Researcher: The target is a STAS/SEC14 domain-containing protein from Hymenobacter: MPLPAPDYLDVAYRADLDVLLARWMRRVTLEEMQQGYLYLLEQAEEHACRYWLLDARRRSNTDREGAGWMVNTFLPSLHARLEGRTYLAYLLVPAIMRDVEADAAFPPASFFTGKPFIGERFIDEREAIAWLQAAHQEPATA

The starting minibinder is: MLEFFKGKNLTEEQKEIIRLIEELKEKGQKEAVKSAEFIFKSYPDNYSRALEMIRFMHKTVLENA

The predicted pose of the binder on its target:
Amino acid sequence: MPLPAPDYLDVAYRADLDVLLARWMRRVTLEEMQQGYLYLLEQAEEHACRYWLLDARRRSNTDREGAGWMVNTFLPSLHARLEGRTYLAYLLVPAIMRDVEADAAFPPASFFTGKPFIGERFIDEREAIAWLQAAHQEPATA
Amino acid sequence: MLEFFKGKNLTEEQKEIIRLIEELKEKGQKEAVKSAEFIFKSYPDNYSRALEMIRFMHKTVLENA
Repeated sequence: MPLPAPDYLDVAYRADLDVLLARWMRRVTLEEMQQGYLYLLEQAEEHACRYWLLDARRRSNTDREGAGWMVNTFLPSLHARLEGRTYLAYLLVPAIMRDVEADAAFPPASFFTGKPFIGERFIDEREAIAWLQAAHQEPATA
Repeated sequence: MLEFFKGKNLTEEQKEIIRLIEELKEKGQKEAVKSAEFIFKSYPDNYSRALEMIRFMHKTVLENA
């Protein structure tokens, strides 16, 4: 049975771009964050989509426990379910971007070396979409 | 976690999920236990999916511990 659509996470698949747009509509608790990502993964599996825009500009909160869950549980599980490298474009407000870049609990770019997932942070939605579109040109590796 | 199984006969998938969670508890992986219990709760009618996710989390957490 599929997970219910959360009222705090708007997910839309753009077939013309092959991008999954996930927009957080408010601040969420840790459990709501986890549920939202589980729902997002079901949507990604349904569309076989490995290119995600994660608009967190309205969410404006992360914590170290949430970051740990992403690193240790959610992100490692993606490859087996989506059969390829997953690209996560995080769209953040500038203040949050500065906070995340200053906090060692959030992975640096070097963390993604050799991983079946790659994340990048943006403040500009057009740049985030362009990055995801460029990712489509990367060879699919097994 | 035992609260989820009160008074029920367990499928093989439920037994395996419990085993994986108990191993995480024995290894002191408190955050992973919370995560596994959350995943299990999130899929009350699809324990095959919950088990798959919990297996990957279990492997990742213990390899990185």

Modeller: All structures and outcomes here come from comparing computed predictions, not from measurements.

Researcher: Does S42T, in binder helix 2, sacrifice predicted binding strength?

Modeller: The starting design, our first reference, has no reliable placement on the target, so its contacts are unknown. Yes, predicted strength is sacrificed. Threonine adds a methyl group, but the variant is also unplaced, leaving the loss unexplained.

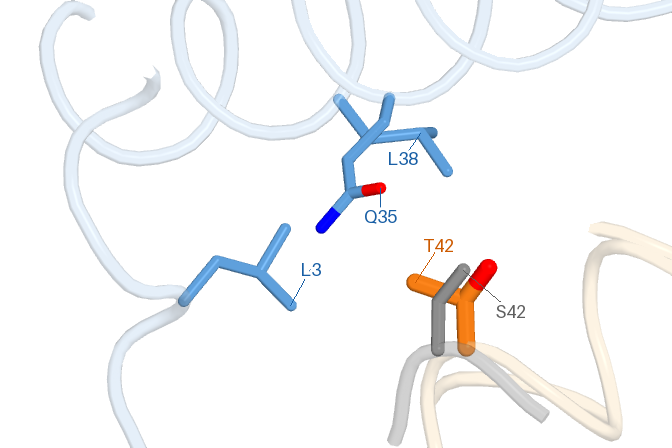
S42T near target L3, Q35 and L38, with the old side chain gray, the new one orange and target residues blue. In every panel, a dashed line is a polar contact in that particular model; a bond that most other predictions lack is treated as absent in the text.

Researcher: Is the T60V variant, in helix 3, a stronger or weaker binder than the reference?

Modeller: Weaker, as modelled. A methyl replaces a hydroxyl, with no dependable contacts to show why that hurts.

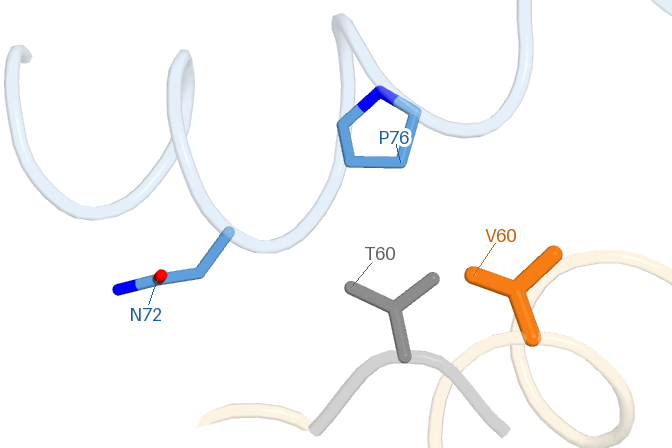
T60V near target N72 and P76.

Researcher: Does Y43D, in a loop, make this binder stickier?

Modeller: No, it is predicted to be less sticky. An aromatic ring gives way to a negative charge, and the docking remains too uncertain to interpret.

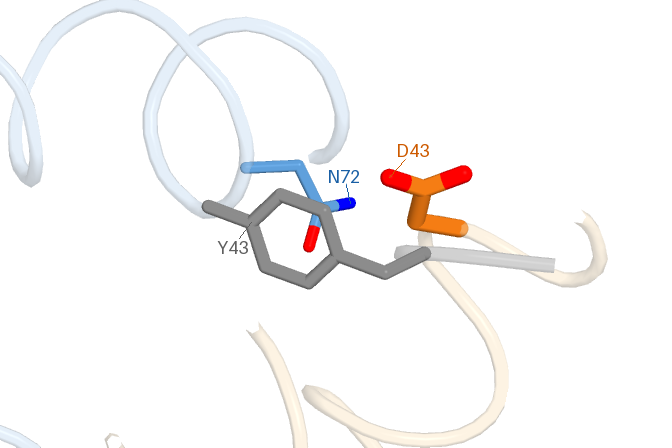
Y43D near target N72, with the old binder laid onto the new pose.

Researcher: I'm curious whether M53G, in helix 3, leaves the target bound more firmly.

Modeller: No, less firmly in the prediction. No contacts can be trusted, though glycine may destabilize the helix.

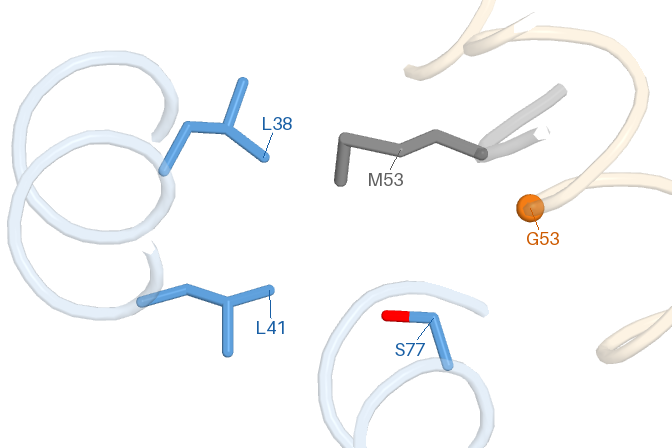
M53G near target L38, L41 and S77.

Researcher: Does T60F, in helix 3, bring about stronger binding?

Modeller: No, computed binding roughly matches the reference. The aromatic ring alone does not settle the binder, and the starting design stays.

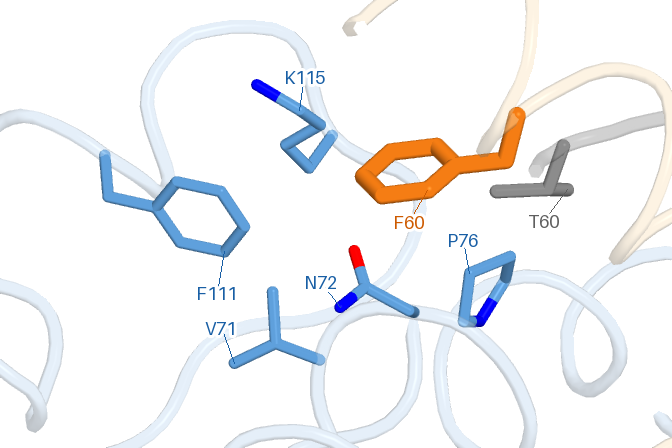
T60F near target V71, N72, P76, F111 and K115.

Researcher: Does the loop substitution D45L sacrifice binding strength?

Modeller: Yes, expected strength drops. A hydrophobic side chain replaces an acid, but without a clear pose the cause is unknown.

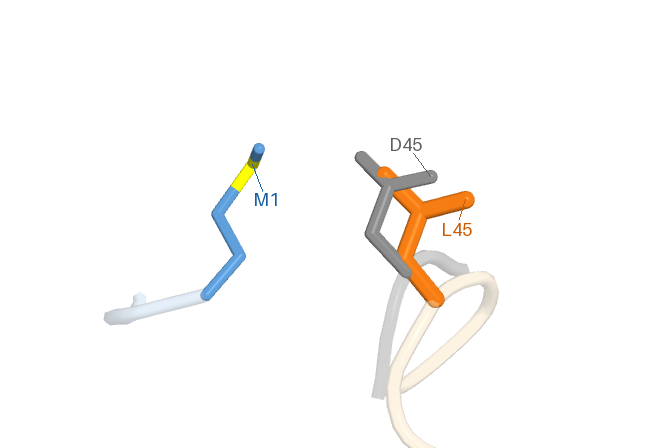
D45L near target M1.

Researcher: Is S35W+S42T+E52S+T60F, spanning helices 2 and 3, stronger or weaker than the unplaced reference?

Modeller: Far stronger in the prediction, and it becomes the reference. The binder now docks clearly. Its W35 lies against target Q34, L38, W69, T73 and F74 and hydrogen-bonds to S77. Binder T42 meets target L3 and L38, binder S52 hydrogen-bonds to target R81, and binder F60 rests on target P76, K115 and F117.

Covering hydrophobic surface from both helices plausibly helps, but no single substitution earns the credit. Alone, S42T was unfavorable and T60F neutral.

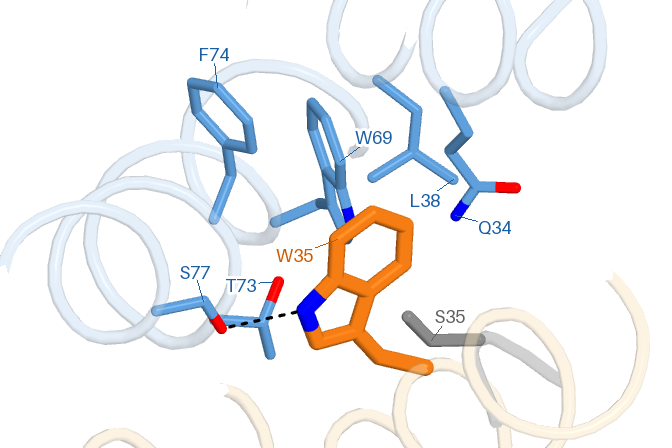
S35W among target Q34, L38, W69, T73, F74 and S77.

Researcher: Binder A32, in helix 2, just grazes target T73. Does A32Y make the binder stickier?

Modeller: No, far less sticky as modelled, with no reliable docking left. There may be too little room for a tyrosine ring.

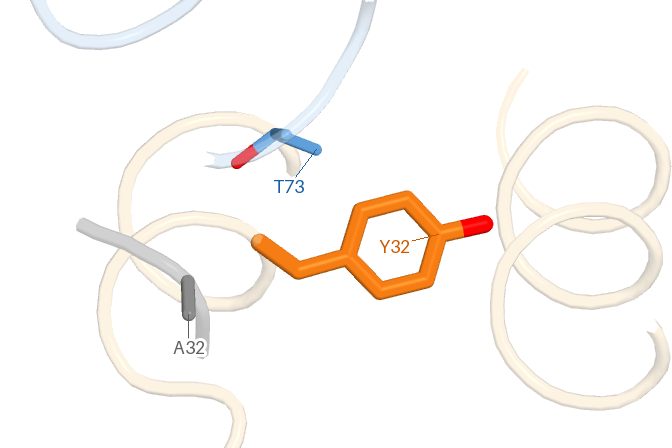
A32Y beside target T73.

Researcher: Binder W35 reaches from helix 2 across the patch around target W69 and T73. Does W35A leave the target bound more firmly?

Modeller: No, the predicted hold is much looser, and the pose becomes uncertain. Alanine is probably too short to engage that patch, and its side chain cannot hydrogen-bond.

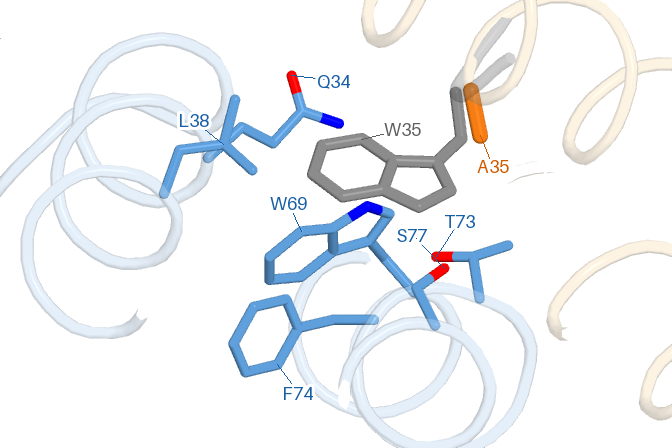
W35A laid onto the earlier pose, with target Q34, L38, W69, T73, F74 and S77.

Researcher: Does E31D+A32L+R49S+M53R bring about stronger binding?

Modeller: In helix 2, binder E31 touches target W69 and hydrogen-bonds to its backbone, while binder A32 grazes target T73. In helix 3, binder R49 forms a salt bridge with target E45, and binder M53 lies against target L41, S77 and R81.

No, predicted binding weakens greatly, and no clear pose survives. Losing the salt bridge or adding positive charge near target R81 could contribute, but the effects cannot be separated.

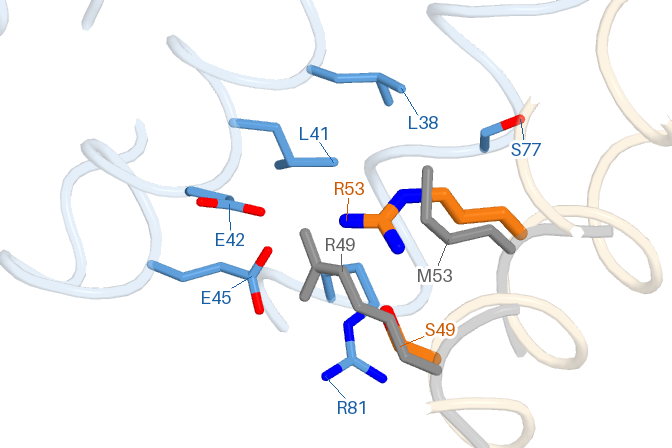
M53R and R49S laid onto the earlier pose, with target L38, L41, E42, E45, S77 and R81.

Researcher: Does W35N, replacing the helix 2 ring that covers target W69 and T73 and bonds to S77, sacrifice binding strength?

Modeller: No, predicted strength improves, making this the reference. Binder N35 still touches target W69 and T73 and hydrogen-bonds to T73. Elsewhere, binder F38 trades target Q35 for W69, the binder's M53 backbone bonds to target S77, and binder F60 reaches target N72. Binder E31 loses its hold on target W69. A compact hydrogen-bonding side chain may let both helices seat better.

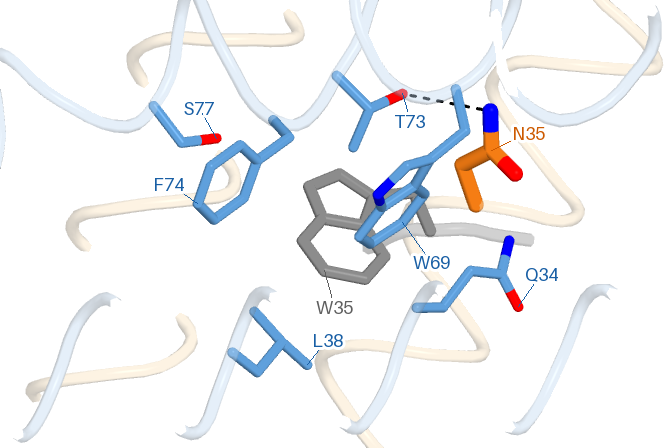
W35N among target Q34, L38, W69, T73, F74 and S77.

Researcher: Binder M57, in helix 3, rests on target T73. Does M57A make the binder stickier?

Modeller: Yes, it is predicted to be stickier and is carried forward as the reference. Alanine still touches target T73. Binder N35 gains a hydrogen bond to target Q34, binder M53 reaches target L38, and binder F38 returns from target W69 to Q35. Trimming the side chain probably allows a closer fit.

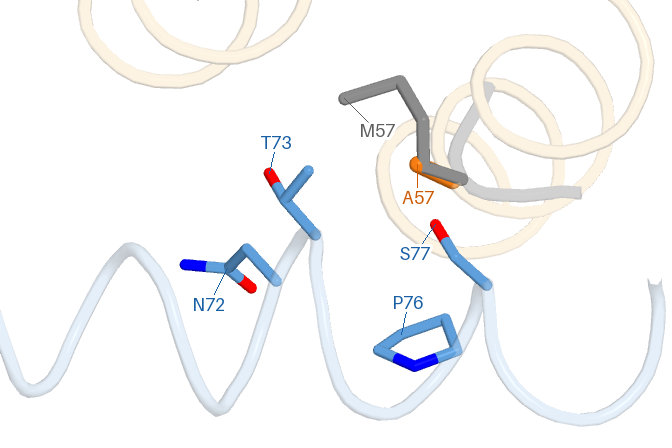
M57A near target N72, T73, P76 and S77.

Researcher: I'm curious whether F38A+K41N+F56N+F60L leaves the target bound more firmly.

Modeller: In helix 2, binder F38 covers target E31, Q34, Q35 and L38, and binder K41 forms a salt bridge with target E31. In helix 3, binder F56 meets target H79 and A80, and binder F60 meets target N72, P76, F111 and K115.

No, far less firmly as computed, with no dependable placement. Removing three rings and a charge pair likely strips away much of the interface, though each one's share is unknown.

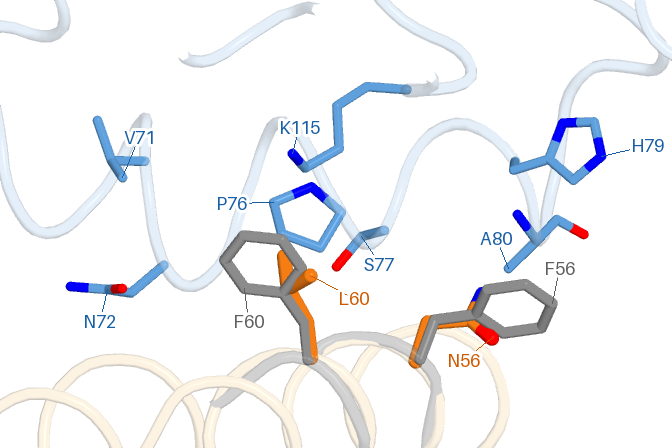
F60L and F56N laid onto the earlier pose, with target N72, P76, H79, A80 and K115.

Researcher: Does E31Q+R49K+F56A+V61A bring about stronger binding?

Modeller: Binder E31, in helix 2, now only brushes target E65. In helix 3, binder R49 pairs with target E45, binder F56 covers target H79 and A80, and binder V61 touches target N72.

No, modelled binding weakens sharply and the docking becomes unreliable. Lysine keeps the positive charge, so lost packing at the two alanines is a plausible but unproven cause.

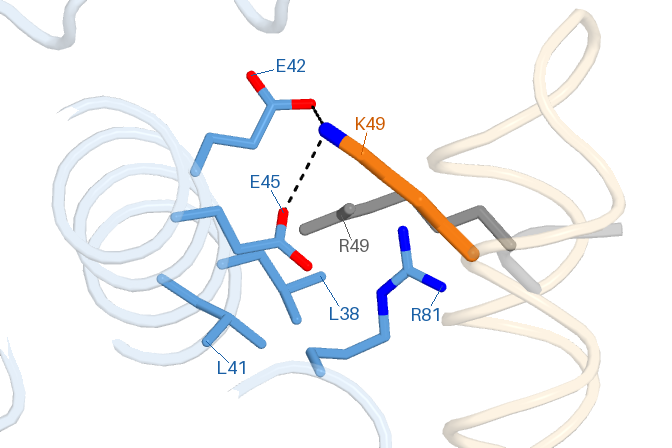
R49K near target L38, L41, E42, E45 and R81.

Researcher: Does E31H, at that helix 2 position brushing target E65, sacrifice binding strength?

Modeller: Yes, predicted strength is sacrificed. The binder adopts a different pose, its H31 touching target M1, P2, L3 and E42 and hydrogen-bonding to E42. These contacts apparently do not make up for leaving the earlier arrangement.

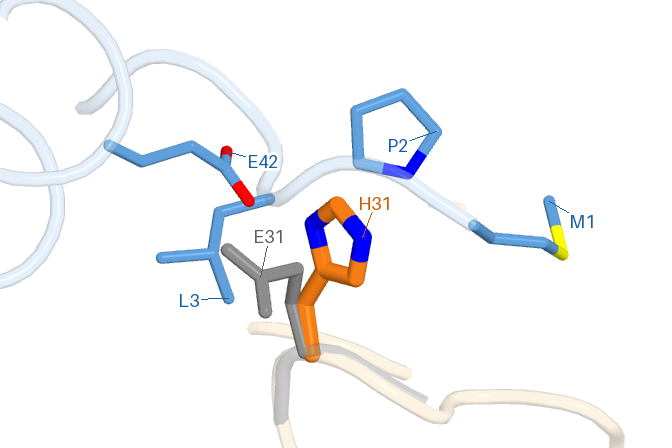
E31H near target M1, P2, L3 and E42, with the old binder laid onto the new pose.

Researcher: Binder T42, in helix 2, sits against target L3 and L38. Is the T42L variant stronger or weaker?

Modeller: Much weaker in the prediction, without a settled pose. Although those neighbors are hydrophobic, leucine may be too large for the space.

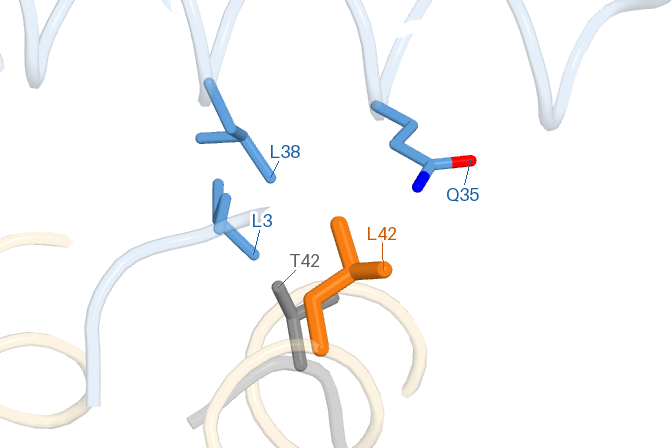
T42L near target L3, Q35 and L38.

Researcher: Does D45Y+R49K+S52M+M53L make the binder stickier?

Modeller: Binder D45, in a loop, has no consistent contact. In helix 3, binder R49 pairs with target E45, binder S52 bonds to target R81, and binder M53 nestles among target L38, L41, S77 and R81.

No, it is expected to be far less sticky, and its placement is unclear. Disrupting the fit around target R81, which all three helix residues touched, may be responsible, but no single substitution can be blamed.

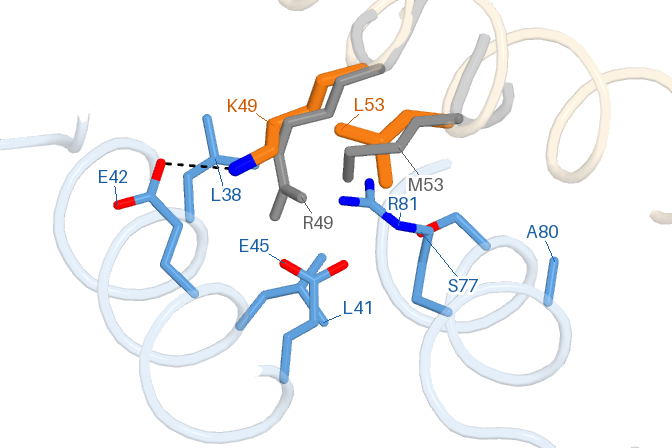
R49K and M53L near target L38, L41, E45, S77 and R81.

Researcher: Binder K41, in helix 2, forms a salt bridge with target E31. Does K41Y leave the target bound more firmly?

Modeller: No, much less firmly as modelled. Tyrosine finds no steady partner and the pose shifts. Binder N35 loses its bond to target Q34, while binder F38 and M53 lose target Q35 and L38, respectively. The salt bridge probably helps align the wider interface.

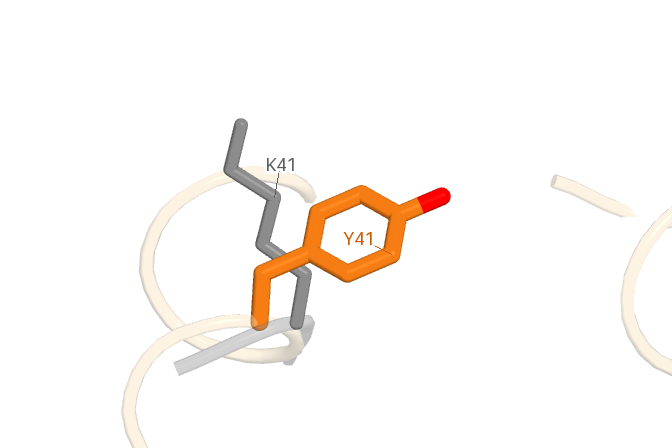
K41Y with the old binder laid onto the new pose and no target residue close enough to draw.

Researcher: Which design is best overall?

Modeller: The one carrying S35N+S42T+E52S+M57A+T60F, with a confidently modelled interface and far stronger predicted binding than the start: MLEFFKGKNLTEEQKEIIRLIEELKEKGQKEAVKNAEFIFKTYPDNYSRALSMIRFAHKFVLENA

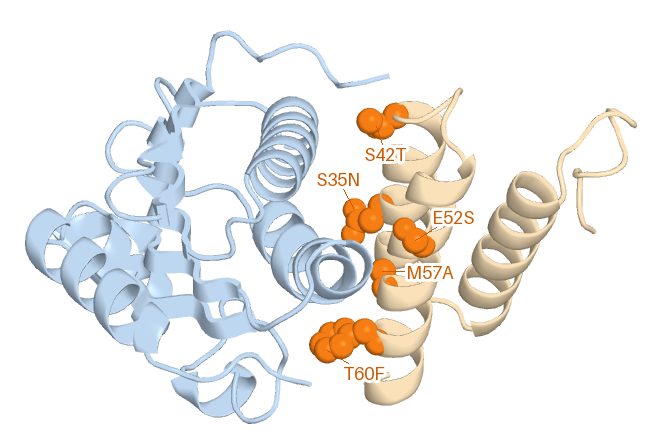
The whole final complex, with the target pale blue, the binder pale orange and side chains that differ from the start as orange spheres.

Researcher: What does this target want from a binder?

Modeller: The predictions favor two helices presenting a hydrophobic face. Binder F38, Y43 and M53 gather around target L38, binder I39 meets target W69, and binder F56, F60 and V61 cover the target's stretch from N72 to A80. Support for the phenylalanines comes from contacts and combined substitutions, so their individual importance is uncertain.

Around that face, the predictions favor complementary charges, with binder K34, K41 and R49 opposite target E65, E31 and E45, respectively. Of these, only K41 is tested alone. They also favor compact hydrogen-bonding side chains: binder N35 for target Q34 and T73 and, less certainly, binder S52 for target R81.

Small residues suit binder positions 32, 42 and 57. The predictions disfavor adding bulk there, cutting binder position 35 down to alanine, putting histidine at 31, replacing the lysine at 41 with tyrosine, or removing several packing side chains together.